The target is a carrier domain-containing protein from Flavobacteriaceae, possibly a single domain of it: MEITEKNLKEILKKSYHGDLDEIEMTSELSQIVDSLDMLDFYMHLEETYEIQIPDEDVDKLKTFQDVKQYIEEKLN

The starting antibody Fv, numbered sequentially along each chain: VH: EVQLQQSGAELVRPGALVKLSCKASGFTVRSSYIHWVKQRPEQGLELIGWIYPKLGRIIYDPKFQDKASITADTSSNTAYLQLSSLTSEDTAVYYCARLDKEMSFYWGQGTTLTVSS VL: DIKMTQSPSSMSASLGESVTITCKASRDTFIGLSWYQQKPWKSPKTLIYYDSNLADGVPSRFSGSGSGQDYSLTISSLESDDTATYYCLQAGYLTGTFGSGTKLELK

Every structure and every change in binding here comes from prediction, not measurement.

Which way does predicted affinity move with VH tyrosine 52 to proline, VL phenylalanine 30 to valine and VL isoleucine 31 to proline? Sharply downward. In CDR-L1, VL Phe30 lies against the target's Ser35, Met38, Leu39, Tyr42 and Val58, whereas valine only grazes Asp59. VH Pro52, in CDR-H2, picks up target Met43, and VL position 31 stays marginal. Losing the ring probably hurts, though the prolines may also distort their loops.

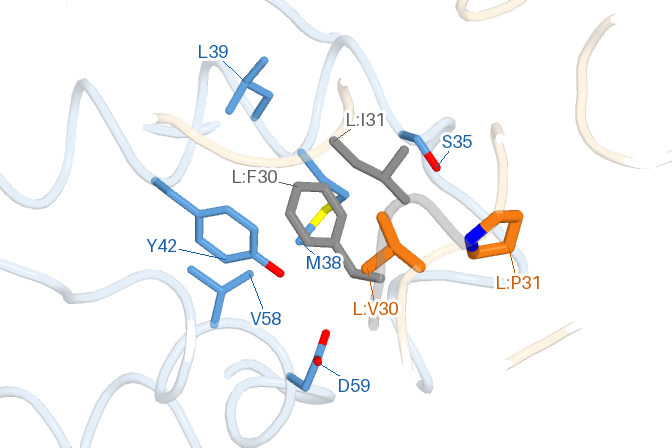
VL phenylalanine 30 to valine and isoleucine 31 to proline near target Leu39, Tyr42 and Val58, with old side chains gray, new ones orange and target residues blue. The close-ups each come from a single predicted structure, whose polar contacts are dashed; the discussion ignores those that don't recur across predictions.

Does modelled binding survive VL isoleucine 31 to phenylalanine intact? Yes, and it improves. Isoleucine only brushes target Ser35, while phenylalanine reaches Ser35, Leu39, Tyr42 and Val58, displacing VL Phe30 from the first two. The larger ring seems to suit this mostly hydrophobic patch, and it joins the baseline.

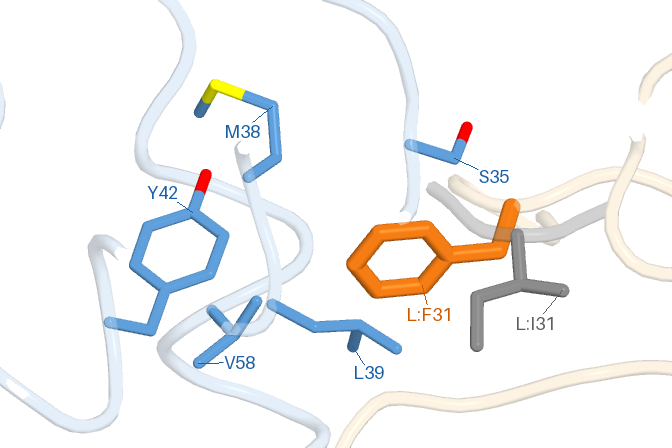
VL isoleucine 31 to phenylalanine beside target Ser35, Leu39, Tyr42 and Val58.

Is VL phenylalanine 31 to serine harmful or helpful to the predicted complex? Harmful. Serine gives up the ring's packing and hardly reaches target Ser35. VL Phe30 returns to Ser35 and Leu39, apparently without making up the loss.

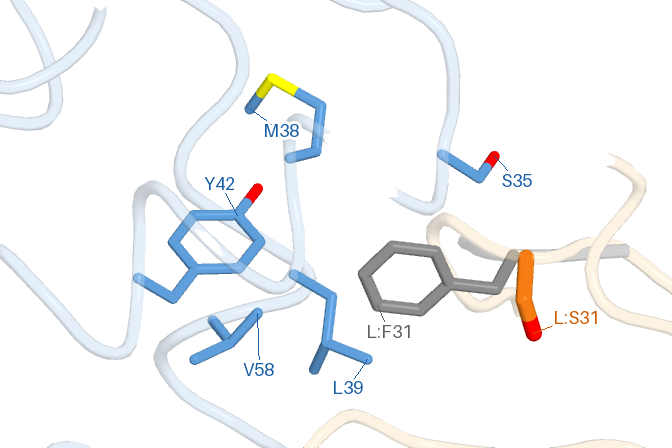
VL phenylalanine 31 to serine beside target Ser35, Leu39, Tyr42 and Val58.

Where does computed affinity go with VH tyrosine 33 to methionine, VH tyrosine 52 to valine and VL aspartate 28 to asparagine? Far downward. VH Tyr33, in CDR-H1, covers target Leu36, Leu39 and Met43, but methionine keeps only Leu39. Both tyrosines' hydrogen bonds to target Asp40 disappear, and VH Val52 rests on Met43 instead. VL position 28 stays peripheral, so the VH mutations are the likelier causes.

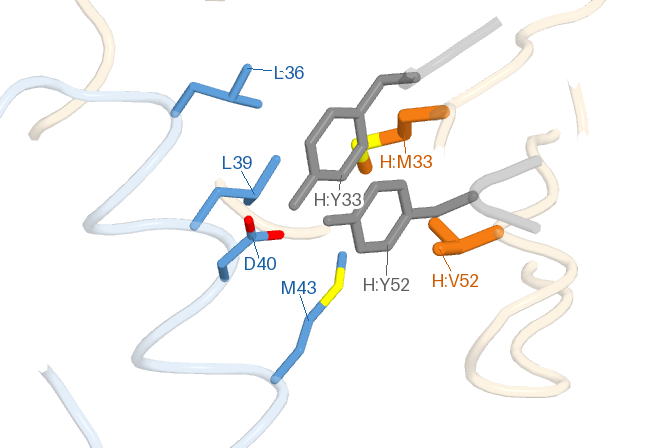
VH tyrosine 33 to methionine and tyrosine 52 to valine beside target Leu36, Leu39, Asp40 and Met43.

Does predicted binding withstand VH tyrosine 33 to threonine, VH lysine 54 to phenylalanine and VL tyrosine 93 to methionine? No, it weakens greatly, and no reliable pose emerges. In the baseline, VL Tyr93 of CDR-L3 contacts target Leu39, Tyr42, Met43 and Val58 and hydrogen-bonds to Glu46, while VH Lys54 merely skims target Lys14. Removing two well-packed rings is a plausible cause.

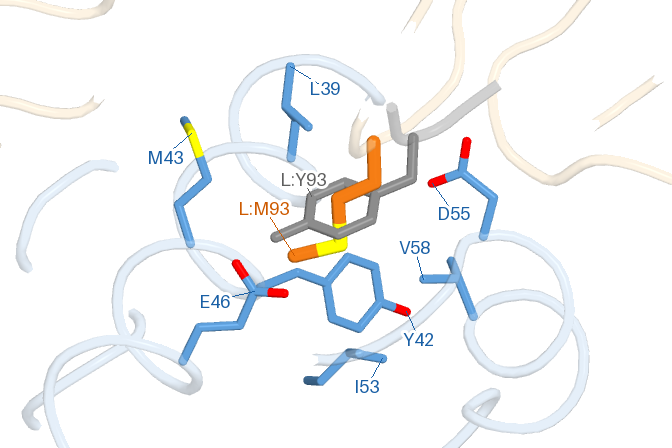
VL tyrosine 93 to methionine near target Leu39, Tyr42, Met43, Glu46 and Val58.

Do VH leucine 99 to valine, VL arginine 27 to glycine and VL aspartate 28 to glutamate harm or help the modelled complex? They harm it badly. Glycine forfeits VL Arg27's salt bridge to target Asp59, and VH Val99, in CDR-H3, loses a light touch on Leu36 and Leu39. VL Glu28 keeps a negative charge near Asp59. The missing positive charge may matter, but this step cannot isolate it.

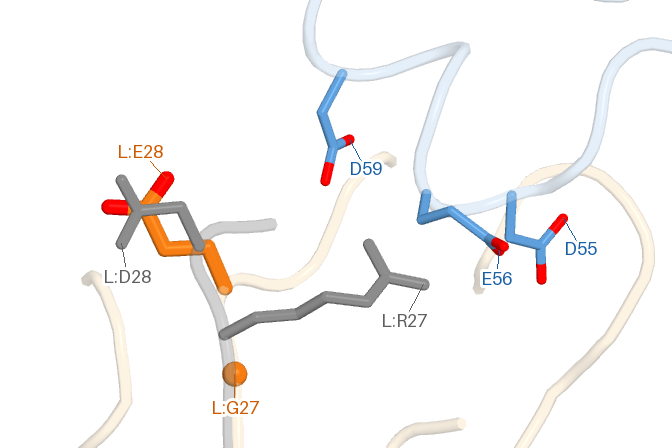
VL arginine 27 to glycine and aspartate 28 to glutamate near target Asp55, Glu56 and Asp59.

In which direction do VL arginine 27 to lysine, phenylalanine 31 to leucine and tyrosine 93 to histidine move predicted affinity? Steeply downward, leaving the pose uncertain. Lysine keeps the charge, but leucine and histidine offer less hydrophobic surface than the rings that met target Leu39, Tyr42 and Val58, which may explain the fall.

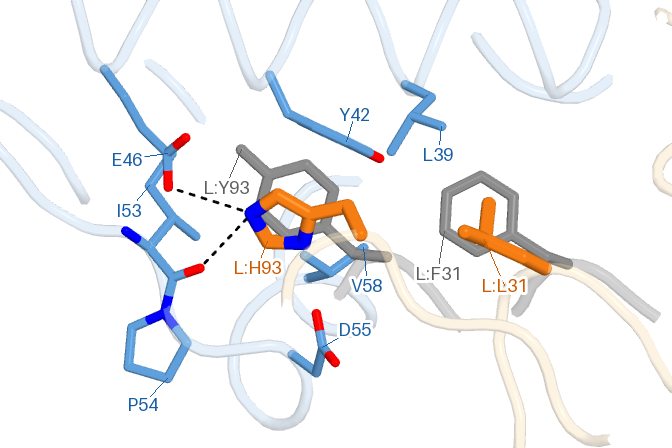
VL tyrosine 93 to histidine and phenylalanine 31 to leucine near target Leu39, Tyr42, Glu46 and Val58.

Does computed binding survive VH tryptophan 50 to phenylalanine, VL phenylalanine 30 to methionine and VL threonine 95 to serine? Yes, and it strengthens. VH Phe50, in CDR-H2, still meets target Met43, and VL Ser95, in CDR-L3, preserves the hydrogen bonds to Asp55. VL position 30 trades contact with Asp59 for Val58, a better partner for a nonpolar side chain. VL Tyr93 adds a backbone bond to Asp55, although VL Phe31 leaves Tyr42. No single mutation can claim the credit, and all three enter the baseline.

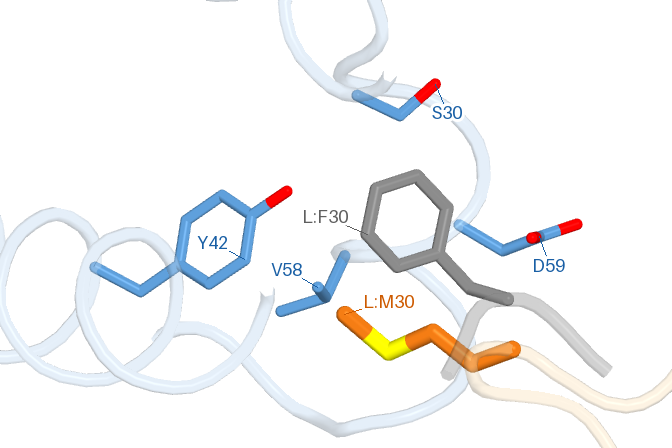
VL phenylalanine 30 to methionine near target Tyr42, Val58 and Asp59.

On this baseline, is VL phenylalanine 31 to serine harmful or helpful? Very harmful, the prediction says. Packing on target Ser35 and Leu39 dwindles to a faint touch on Ser35, and VL Met30 loses Val58. Earlier, VL Phe30 could partly fill the gap; methionine does not, perhaps explaining the greater cost.

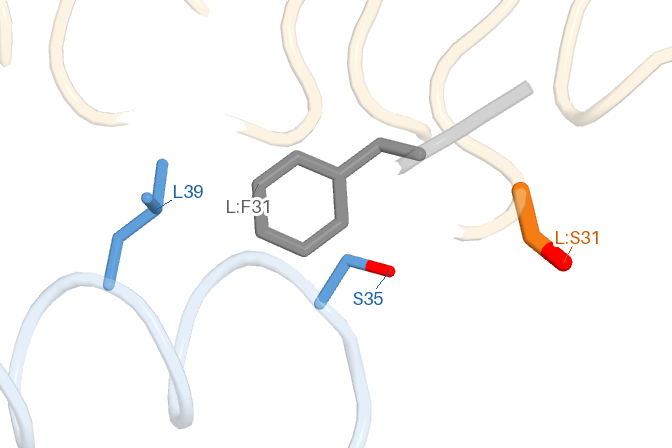
VL phenylalanine 31 to serine beside target Ser35 and Leu39.

Which way does modelled affinity move with VH leucine 99 to tryptophan? Downward. Leucine sits against target Leu36, whereas tryptophan contacts and hydrogen-bonds to Ser35, which loses its bond to VL Tyr50. New contacts appear elsewhere, but they seem not to repay the lost hydrophobic fit.

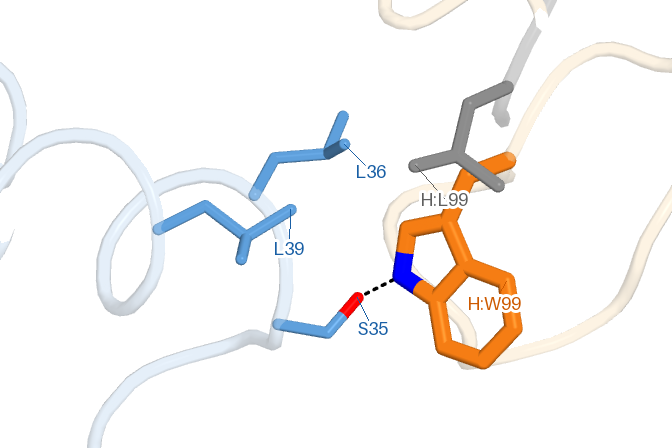
VH leucine 99 to tryptophan beside target Ser35, Leu36 and Leu39.

Does predicted binding stay intact through VL tyrosine 50 to phenylalanine, leucine 94 to isoleucine and serine 95 to asparagine? No, it weakens. VL Phe50, in CDR-L2, touches target Ser35 but lacks the hydroxyl that bonded to it. VL Ile94 and Asn95 keep their backbone bonds to Asp55, and isoleucine adds packing, but serine's side-chain bond goes. Either lost hydroxyl could contribute.

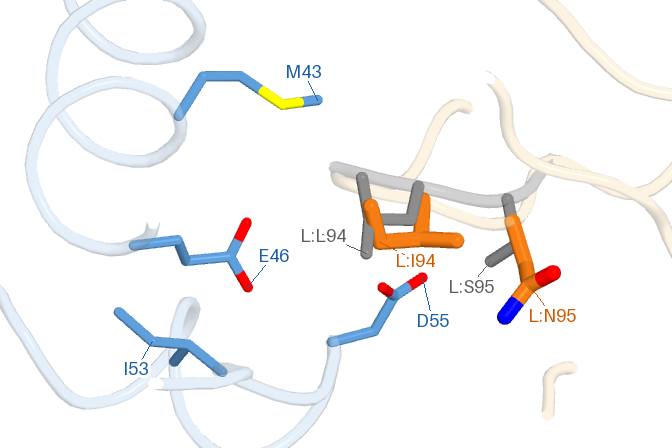
VL leucine 94 to isoleucine and serine 95 to asparagine near target Ile53 and Asp55.

Are VH tyrosine 33 to serine, VH arginine 57 to serine and VL tyrosine 50 to histidine harmful or helpful to the computed complex? Severely harmful, with no trustworthy pose. Serine is presumably too small to replace either VH Tyr33's packing or CDR-H2 Arg57's contact with target Met43 and salt bridge to Glu46. VL Tyr50's bond to Ser35 is also at stake.

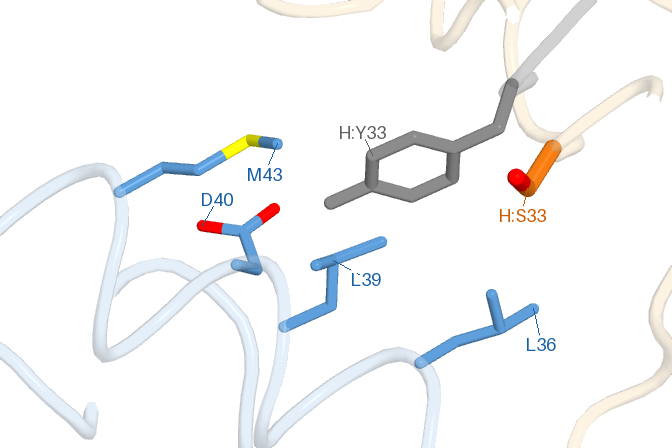
VH tyrosine 33 to serine near target Leu36, Leu39, Asp40 and Met43.

Where does predicted affinity go with VH serine 31 to aspartate? Essentially nowhere. Neither side chain at this CDR-H1 position holds a contact with the target, which probably makes the added charge tolerable. The baseline keeps serine.

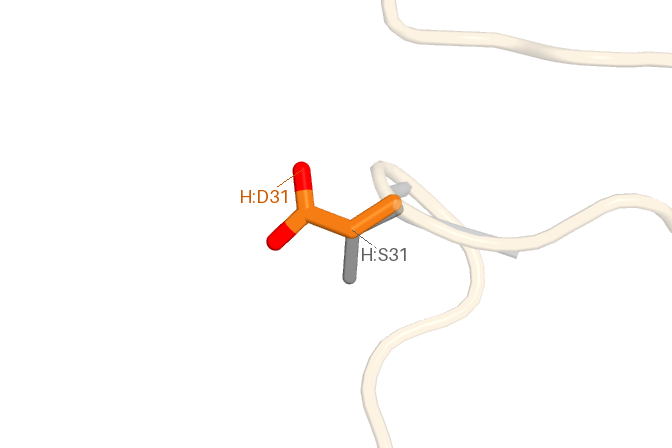
VH serine 31 to aspartate, with no target residue close enough to draw.

Does modelled binding survive VL threonine 29 to serine? Yes, about unchanged. In CDR-L1, threonine has no lasting target contact, and serine just brushes Asp59. Gains and losses elsewhere appear to cancel, and threonine stays.

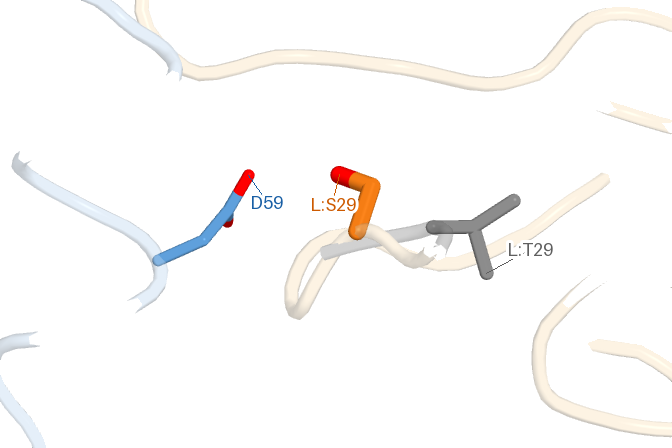
VL threonine 29 to serine near target Asp59.

Is VH leucine 55 to proline harmful or helpful to the predicted complex? Strongly harmful. Leucine extends from CDR-H2 onto target Met43 and His44, while proline loses both and scarcely reaches Glu47. Its rigid backbone may also reshape the loop.

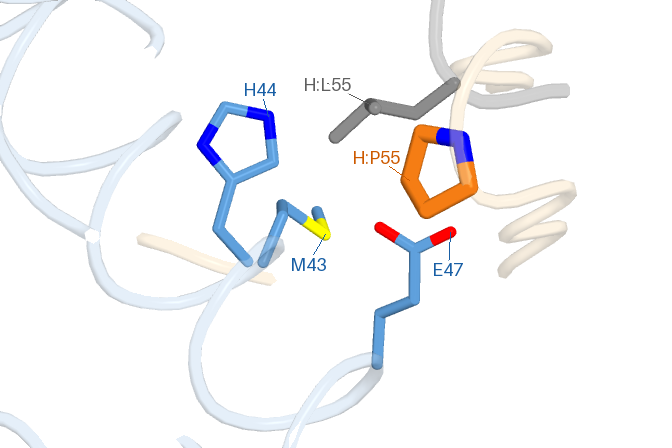
VH leucine 55 to proline beside target Met43, His44 and Glu47.

Which direction does computed affinity take with VH tyrosine 33 to aspartate? Sharply downward, and the model finds no convincing pose. A short, charged group replaces the ring on target Leu36, Leu39 and Met43, and it would probably repel Asp40, tyrosine's hydrogen-bond partner.

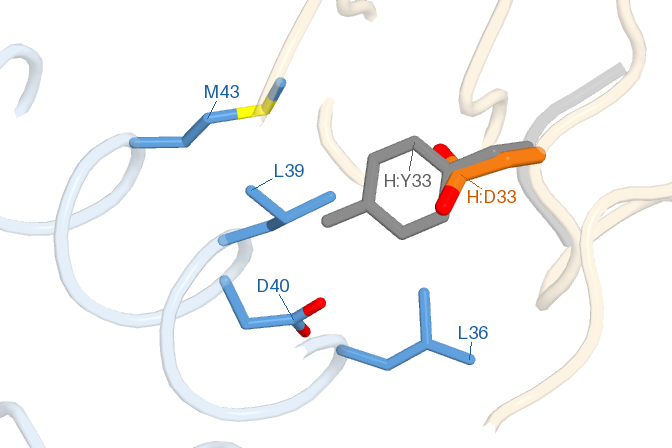
VH tyrosine 33 to aspartate, laid onto the baseline's pose, near target Leu36, Leu39, Asp40 and Met43.

Does predicted binding survive VH phenylalanine 105 to leucine? Yes, roughly intact. This CDR-H3 position makes no consistent target contact with either side chain, so the interface has little to lose. Phenylalanine remains.

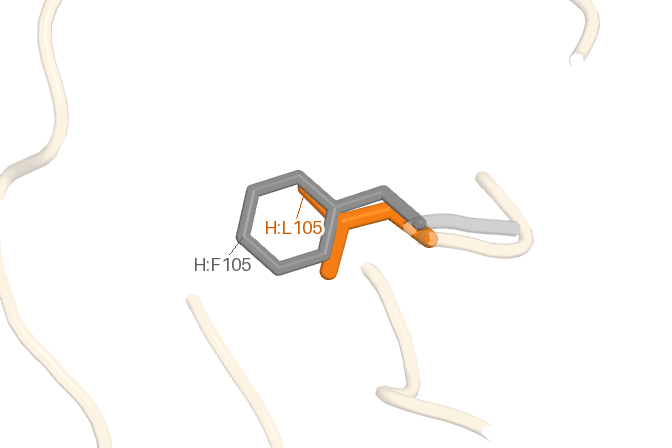
VH phenylalanine 105 to leucine, with no target residue within drawing range.

Is VH tyrosine 33 to phenylalanine harmful or helpful to the modelled complex? Helpful. The hydrogen bonds to target Asp40 vanish, but the ring still covers Leu36, Leu39 and Met43. Every variant without a ring here fared badly, so packing seems to be what counts. Perhaps the hydroxyl's bonds never repay the cost of taking it out of water. Phenylalanine joins the baseline.

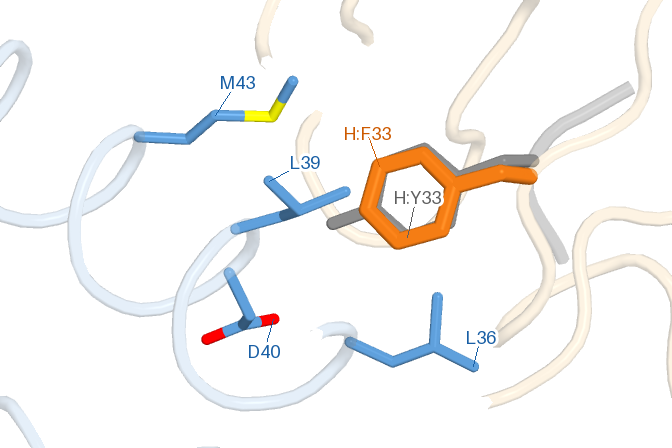
VH tyrosine 33 to phenylalanine beside target Leu36, Leu39, Asp40 and Met43.

That leaves the best design, carrying VH Phe33 and Phe50 with VL Met30, Phe31 and Ser95. It has a confidently modelled interface and is predicted to bind far better than the start: VH: EVQLQQSGAELVRPGALVKLSCKASGFTVRSSFIHWVKQRPEQGLELIGFIYPKLGRIIYDPKFQDKASITADTSSNTAYLQLSSLTSEDTAVYYCARLDKEMSFYWGQGTTLTVSS VL: DIKMTQSPSSMSASLGESVTITCKASRDTMFGLSWYQQKPWKSPKTLIYYDSNLADGVPSRFSGSGSGQDYSLTISSLESDDTATYYCLQAGYLSGTFGSGTKLELK

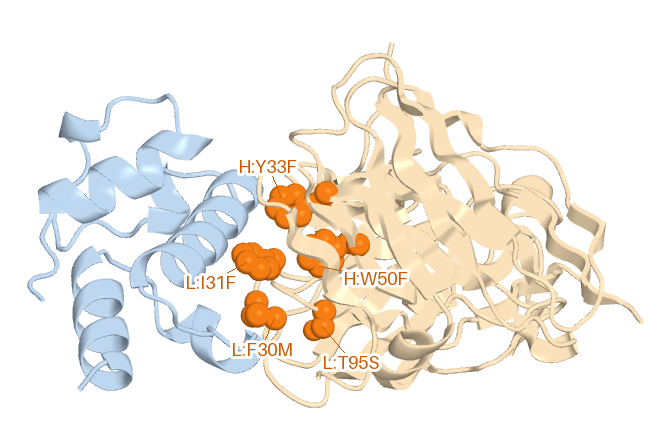
The final complex, with the target pale blue, the binder pale orange and side chains that differ from the start as orange spheres.

So what does this target want? The predictions favor hydrophobic cover over its helical Leu36, Leu39 and Met43. The clearest evidence supports phenylalanine at VH 33 and VL 31 and leucine at VH 55 and 99. VL Tyr93 also packs broadly, reaching target Tyr42 and Val58, though it was only changed alongside other mutations.

Around that core, the predictions favor polar partners, on less direct evidence: VH Tyr52 and Lys54 for target Asp40, VH Arg57 and VL Tyr93 for Glu46, VL Tyr50 for Ser35, and the CDR-L3 backbone with VL Ser95 for Asp55. VH 31, VH 105 and VL 29 tolerate the mutations tried. What the predictions disfavor is a small polar or acidic residue in place of a central ring, proline at VH 55, and the bulk of tryptophan at VH 99.